# Side-chain preferences of a nanobody modeled against a DUF2185 protein

A tyrosine on a β-strand marks the binding site on the DUF2185 domain-containing protein of *Persicirhabdus sediminis*. The starting binder, a 123-residue nanobody (VHH), meets this ring with its CDR1 and CDR2 loops, while CDR3 reaches a cluster of acidic residues. Every structure and binding effect described here is predicted by computation rather than measured.

Target sequence: MMINNPNYLFPQAENTACYTSKHIIEDGKPILHVVHDEDGEWQFMGDQECDVEDARIVTMGQIVQLDPSVNGLYEMPSGIGAFRESVGGEWKPYKLQ

Starting nanobody: QVQLQESGGGLVQAGGSLRLSCAASERDSRTIAVGWFRQAPGREREFLAQIRYVTDSTYYAESVKDRTTISRDNAKNTVYLEMNNLNADDTGIYFCAAKRLLPRGSGGRSSYWGQGTQVTVSS

Co-folded model of the target and the binder:
């Protein structure tokens, strides 16, 4: 049971920069798609179409504070993405090409 | 598909400068950053510099930041790397790579790499 634990579980430092979008941090849309790319950087996105003008840089600590359920991906290796249909839903991993 | 082509390599005298170009085959609205990397023989690829389109900011590896500049010309879909005061340790193959936002549910590639351009620094 997630008891709203505010702990940060990722091995990256809380102040590690990552990508998200205005849909997440400005419009309140849910995080449904996460990428840990081959360079070791992270993207936290919704289900909206997103161009560079929509993108934002925040810290991983800010993402976890916004949605602690992303902590479930704390062991996801680089080169892997994951998506879910809803907050609280099962993450479905896939390899990046 | 976006393709990247590096140019501007070759033989450079120690103490000299280089200016490399990374030209993209087309504009890509999902590109969020372009970086330069290099690889000396028998060594792992080393990060040098990145321009982040999202914040229009630059980031440099500590070892080269005092003599290196990354810049872009959006009209030409080209990113440049300038490096001054070259020495033998700067010899290697120089690559650019573009980092992209991945669409929802896509198994697409997050980064595209150029083929590389050789830089050789002589005394």
């Amino acid at each position: 049971m997630m008891i709203n634990n505010p702990n940060y579980l990722f091995p990256q430092a809380e102040n590690t920069a990552c990508y998200t979008s205005k849909h997440i941090i400005e419009d309140g849309k849910p995080i449904l798609h996460v990428v840990h790319d081959e360079d070791g950087e992270w993207q936290f996105m919704g289900d909206q179409e997103c161009d560079v003008e929509d993108a934002r840089i925040v810290t991983m600590g800010q993402i976890v504070q916004l949605d602690p359920s992303v902590n479930g991906l704390y062991e996801m290796p680089s080169g892997i993405g994951a998506f879910r249909e809803s907050v609280g839903g099962e993450w479905k991993p896939y390899k990046l090409q | 598909q976006v393709q990247l082509q590096e140019s501007g390599g070759g033989l450079v005298q120690a103490g000299g400068s280089l200016r490399l170009s990374c030209a993209a085959s087309e504009r890509d609205s999902r590109t969020i950053a372009v970086g330069w990397f290099r690889q000396a023989p028998g060594r792992e690829r080393e990060f040098l510099a990145q321009i982040r389109y999202v914040t229009d900011s630059t980031y440099y590896a500590e070892s080269v930041k005092d003599r290196t500049t990354i810049s872009r010309d959006n009209a030409k879909n080209t990113v440049y790397l300038e490096m001054n005061n070259l020495n033998a340790d700067d010899t290697g193959i120089y690559f650019c790579a573009a980092k992209r936002l991945l669409p929802r549910g896509s198994g697409g590639r997050s980064s595209y790499w150029g083929q590389g351009t050789q830089v050789t620094v002589s005394s």

Numbering is sequential along each chain and follows no antibody scheme. Each variant is made from, and compared with, the best design so far, called the reference.

## 1. R100->I

Binder R100, in CDR3, hydrogen-bonds through its backbone to target Q43. For variant R100->I, predicted affinity is decreased relative to the reference, and arginine stays.

Isoleucine keeps the backbone bond, but binder I32 loses its packing against target V52. The arginine side chain may support the arrangement of the loops indirectly, although its own contacts do not show how.

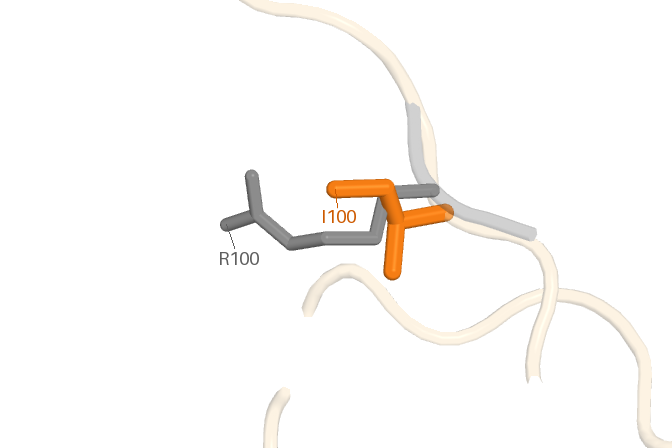
Binder mutation R100->I, with the old side chain gray and the new one orange; target residues, blue in close-ups, are too distant to appear here. Dashes in these pictures mark polar contacts in a single prediction; the discussion ignores those that don't recur across predictions.

## 2. Y53->W

Binder Y53, in CDR2, only grazes target V52. The predicted effect of Y53->W is to lower affinity sharply, and the mutation is discarded.

Tryptophan makes the same marginal contact, while binder L101 exchanges target D51 for M45. These changes hardly explain so large a loss. One possibility is that the larger ring fits poorly among the binder's own loops.

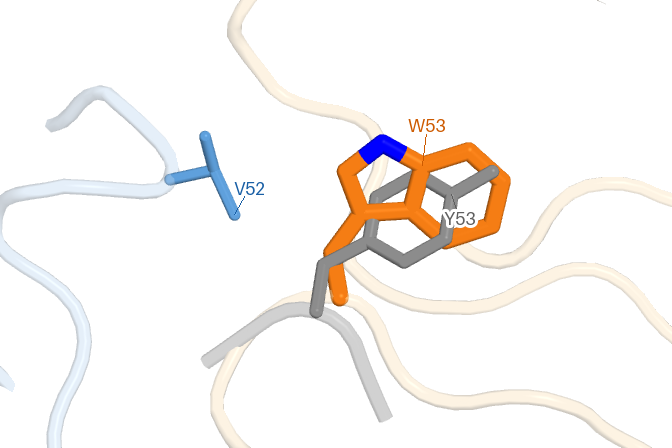
Binder mutation Y53->W beside target V52.

## 3. V54->W

Binder V54, in CDR2, rests against target Y19, A55, R56 and I57. When modeled, V54->W appears to leave binding essentially unaffected, so the reference stands.

Tryptophan covers target V52, E53, A55, R56 and I57 and hydrogen-bonds to the A55 backbone. Binder I32, Q50 and R52 also gain contacts. However, binder S29 loses its backbone bond to target V52, and binder T55 and L101 leave target I57 and C50, respectively. The gains plausibly just offset the cost of accommodating the ring.

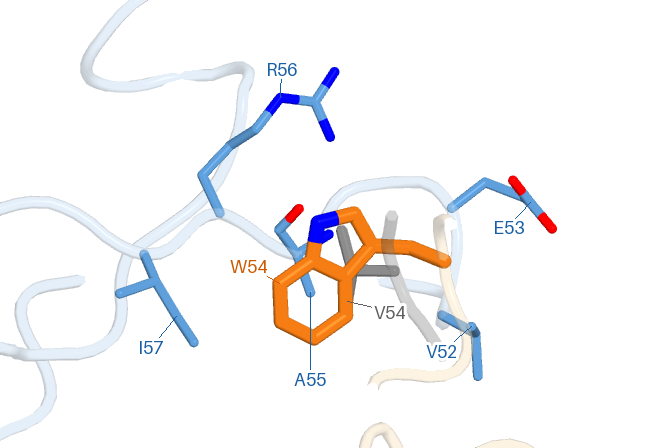
Binder mutation V54->W with target V52, E53, A55, R56 and I57, the old binder superimposed on the new pose.

## 4. V54->P

Proline replaces the same binder valine, which contacts target Y19 and A55 through I57. If V54->P is made, binding is expected to be comparable, and valine is retained.

Proline packs only against target E53. Binder R52 takes over from T55 against target I57, while binder Y53 and K99 settle against target V52 and Y19, respectively. As with tryptophan, other residues seem able to compensate for a change at this position.

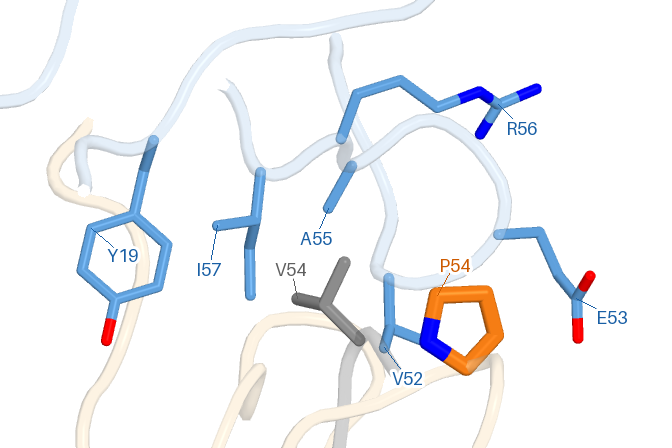
Binder mutation V54->P with target Y19, V52, E53, A55, R56 and I57.

## 5. T31->V

Binder T31, in CDR1, makes only glancing contact with target V52. The prediction places T31->V above the reference, and this variant becomes the new reference.

Valine is just as peripheral, and the gains appear in CDR3. Binder L101 and P103 now pack against target M45, and the binder L102 backbone bonds to target H33. Binder T55, L101 and L102 lose contact with target I57, D51 and L96, respectively. Exchanging a hydroxyl for a methyl preserves the branched shape while removing polarity, which may help indirectly by altering how the loops settle.

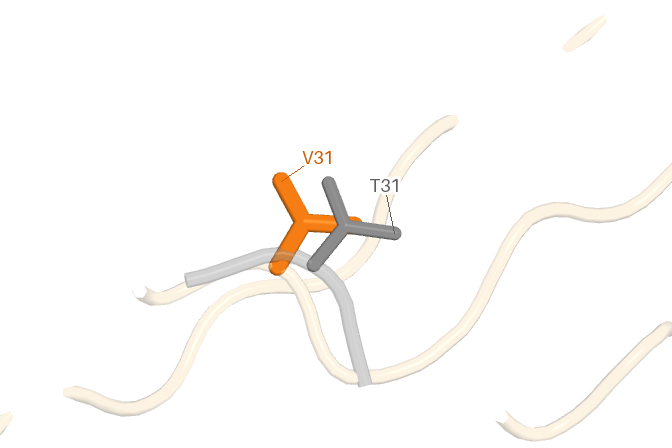
Binder mutation T31->V, with no target residue near enough to be drawn.

## 6. G107->T

In the current reference, binder G107 in CDR3 has no persistent contact with the target. Variant G107->T shows decreased predicted affinity and is not carried forward.

Threonine packs against target Y94 and forms a main-chain hydrogen bond with target Q97. Earlier in the loop, however, binder L101, L102 and P103 lose their respective contacts with target A55, H33 and M45. In this background, the local gain seems to cost more elsewhere in CDR3 than it returns.

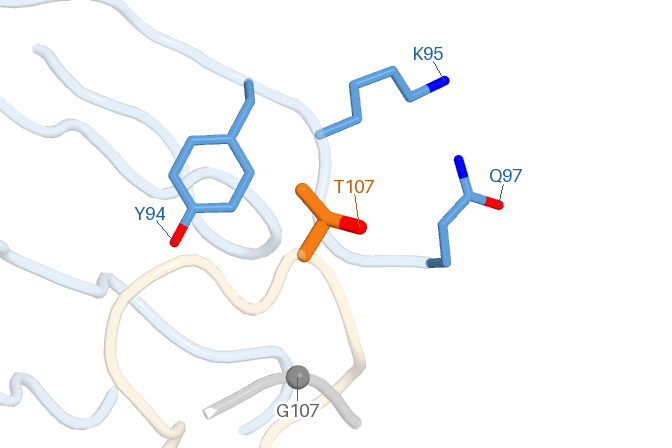
Binder mutation G107->T with target Y94, K95 and Q97, the old binder superimposed on the new pose.

## 7. I32->N

Binder I32, in CDR1, lies against target Y19 and V52. The computed effect of I32->N is to lower affinity, so isoleucine remains.

Asparagine hydrogen-bonds to target Y19, and the pose shifts. Binder R30 gains a salt bridge to target E49, and binder V54 and L101 move onto target V52. Meanwhile, binder L101 leaves target M45 and A55, and binder R100 loses its backbone bond to target Q43. A polar amide is probably a poor substitute for the nonpolar packing that holds the binder in register.

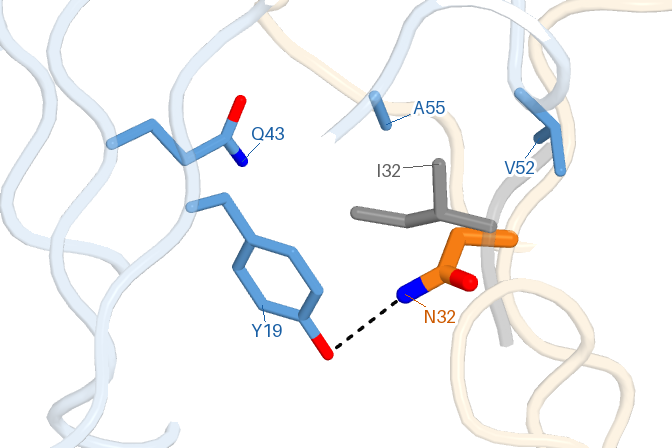
Binder mutation I32->N with target Y19, Q43, V52 and A55.

## 8. R52->Q

Binder R52, in CDR2, forms a salt bridge with target E41. As modeled, R52->Q appears to enhance binding, and it joins T31->V in the reference.

Glutamine hydrogen-bonds to target Y19 and packs against target I57. In CDR3, binder L102, G105 and S110 gain contacts with target L96, Y94 and D37, respectively, while contacts with target A55, H33 and M45 are lost from binder L101, L102 and P103. The shorter, neutral side chain may suit the surface around the tyrosine better. The salt bridge may also be dispensable because binder K99 can pair with the same glutamate.

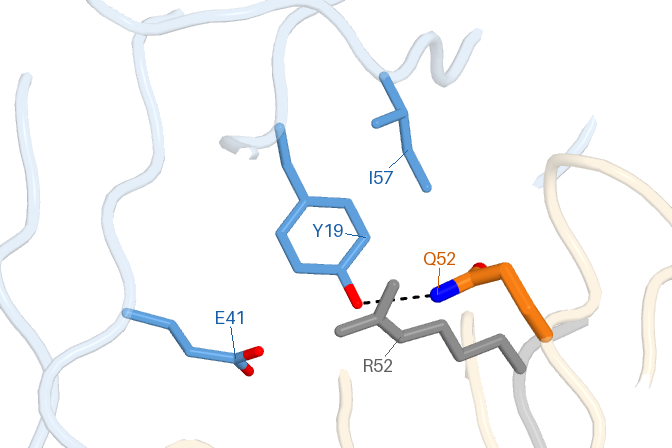
Binder mutation R52->Q with target Y19, E41 and I57.

## 9. G107->T

With R52->Q in place, binder G107 lightly brushes target K95 and L96. If G107->T is made in this background, binding is predicted to be comparable, and glycine is kept.

Threonine again packs against target Y94. Binder R104 moves from target F83 to D47, and binder G105 loses its backbone bond to target Y94. In both backgrounds threonine trades away other CDR3 contacts, so its net effect probably depends on how the loop already sits.

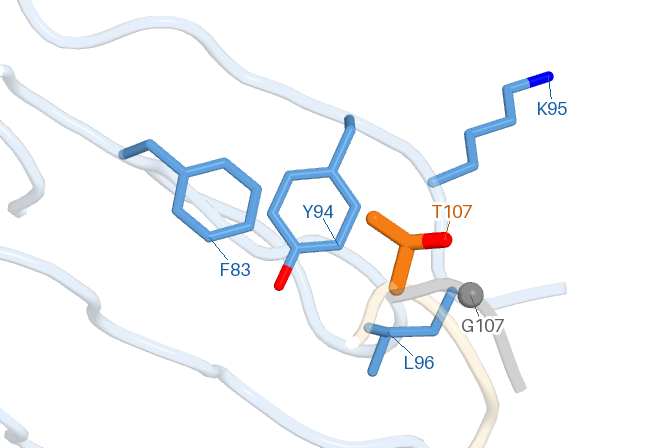
Binder mutation G107->T with target F83, Y94, K95 and L96.

## 10. S29->K

Binder S29, in CDR1, packs against and hydrogen-bonds to target D51, while its backbone pairs with that of target V52. The calculation places S29->K level with the reference, which is unchanged.

Lysine preserves the packing and the backbone bond. It loses the hydrogen bond to the aspartate and forms no salt bridge, despite the opposite charges. This suggests that the serine hydroxyl is not essential.

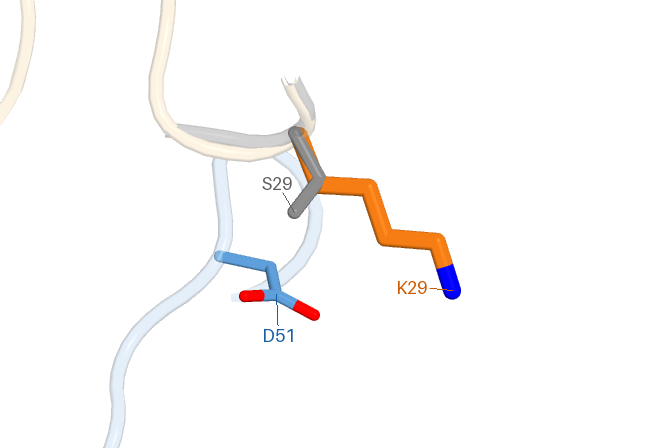
Binder mutation S29->K beside target D51.

## 11. G108->E

Binder G108, in CDR3, shares a main-chain hydrogen bond with target L96. For variant G108->E, predicted affinity is increased, and the mutation enters the reference.

Glutamate loses that bond and only skims target L96 and Q97, with no contact changes elsewhere. The contacts therefore do not explain the improvement. Replacing glycine restricts backbone freedom and might favor the bound shape of the loop, but this is conjecture.

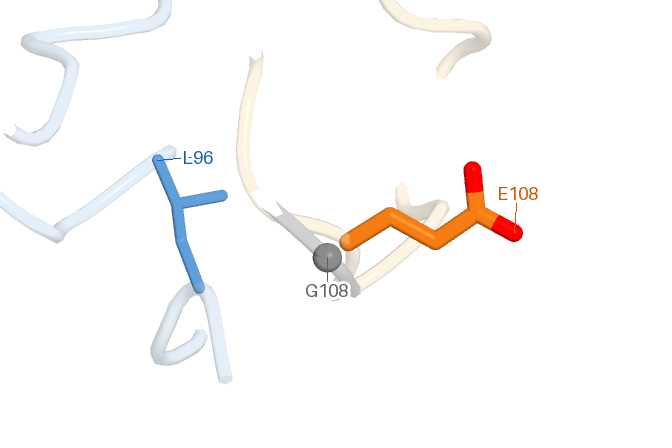
Binder mutation G108->E beside target L96.

## 12. S29->T

Binder S29 still engages target D51 and the backbone of target V52. The mutation S29->T keeps predicted affinity about the same and is not adopted.

Threonine reproduces all of the serine contacts, including the hydrogen bond to the aspartate. Taken with the lysine variant, this suggests that the position contributes mainly through the backbone bond and packing that all of these residues provide.

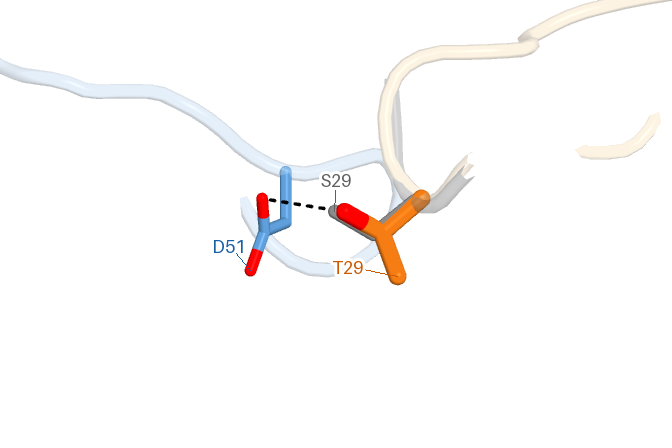
Binder mutation S29->T beside target D51.

## 13. L102->N

Binder L102, in CDR3, packs against target V35 and L96, and its backbone bonds to target H33 and Q43. In the model, L102->N appears to leave binding largely unaffected, and leucine stays.

Asparagine retains the contacts with target V35 and Q43 and adds a hydrogen bond to Q43, but gives up target H33 and L96. Binder S110 also loses hydrogen bonds to target D37 and E38. The new polar contact may balance these losses.

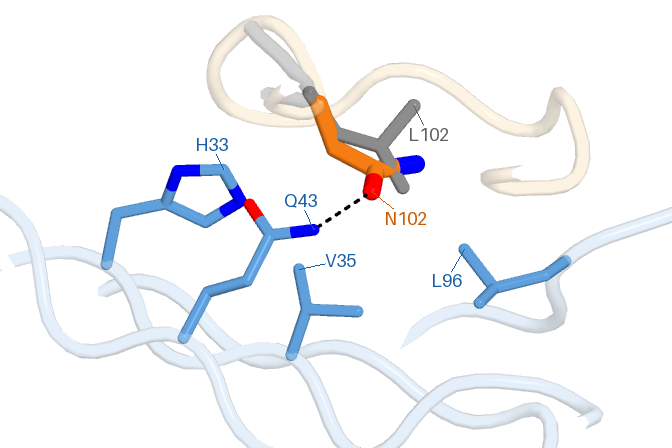
Binder mutation L102->N with target H33, V35, Q43 and L96.

## 14. S110->R

Binder S110, in CDR3, sits against target D37 and hydrogen-bonds to both D37 and E38, reaching the latter through its backbone as well. If S110->R is made, binding is expected to be much poorer, and the reference is retained.

Although these target residues are acidic, arginine forms no salt bridge and only brushes target V35, L96 and Q97. Binder I32, V54 and L102 also lose packing against target V52, R56 and L96, respectively. The long side chain probably cannot fit where serine does, and so disturbs the wider interface.

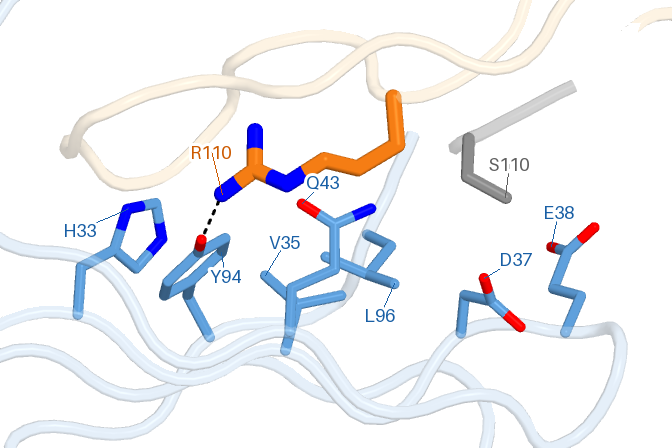
Binder mutation S110->R with target H33, V35, D37, E38, Q43, Y94 and L96.

## 15. Y53->V

Binder Y53 remains in only faint contact with target V52. The prediction places Y53->V below the reference, so tyrosine is kept.

Valine packs more fully against target V52, but binder I32 loses that same partner, and binder V54 leaves target Y19 and R56. Since both a larger and a smaller residue fare worse, tyrosine may have the shape needed to position its neighbors.

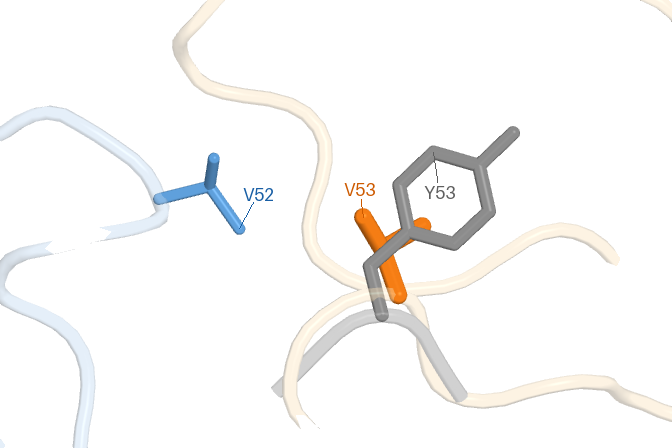
Binder mutation Y53->V beside target V52.

## 16. S110->L

Leucine replaces binder S110, the hydrogen-bonding partner of target D37 and E38. Variant S110->L has decreased predicted affinity relative to the reference and is set aside.

Leucine still touches target D37 but makes none of the hydrogen bonds. Binder L101 gains target D51, binder L102 shifts its packing from target L96 to H33, and binder R104 and G105 lose contacts with target F83 and Y94. Together with the arginine variant, this suggests that the acidic cluster accommodates a small polar residue better than a bulky one.

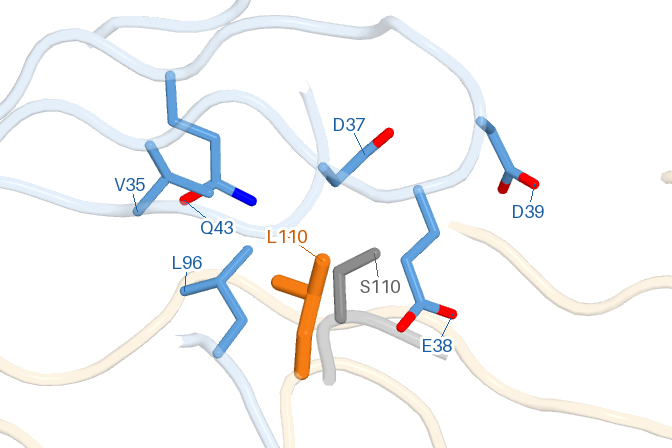
Binder mutation S110->L with target V35, D37, E38, D39, Q43 and L96.

## The resulting design

The best design carries T31->V, R52->Q and G108->E. It is predicted to bind far better than the starting nanobody, and its interface is modeled with confidence.

Final nanobody: QVQLQESGGGLVQAGGSLRLSCAASERDSRVIAVGWFRQAPGREREFLAQIQYVTDSTYYAESVKDRTTISRDNAKNTVYLEMNNLNADDTGIYFCAAKRLLPRGSGERSSYWGQGTQVTVSS

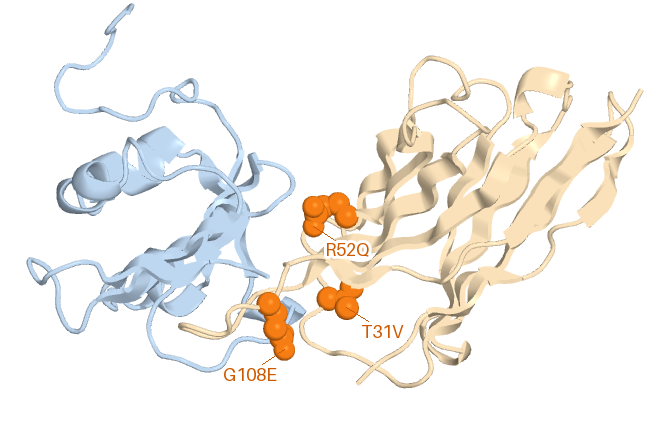
The whole final complex, with the target pale blue, the binder pale orange and the side chains that differ from the start as orange spheres.

## What the predictions favor

Around target Y19, V52 and I57, the predictions favor nonpolar packing from binder I32 and a neutral hydrogen-bonding glutamine at binder position 52. They also prefer binder V31, Y53 and E108, although these scarcely contact the target and presumably act indirectly.

CDR3 carries much of the remaining interface. Binder K99 pairs with target D37, D39 and E41, while the small, polar binder S110 bonds to target D37 and E38. The backbones of binder R100 and L102 hold target Q43, binder L101 covers target M45, C50 and A55, and binder R104 reaches target F83 and E85. The roles of binder K99, L101 and R104 rest on modeled contacts alone, since none is mutated.

Binder positions 29, 54 and 102 tolerate the substitutions examined, without predicted gain. The changes to avoid on the binder are bulky residues at 110, especially arginine, tryptophan or valine at 53, and a polar amide at 32. Threonine at 107 is neutral at best. Overall, the predictions favor side chains that fit without unseating their neighbors, since a new local contact is often paid for elsewhere.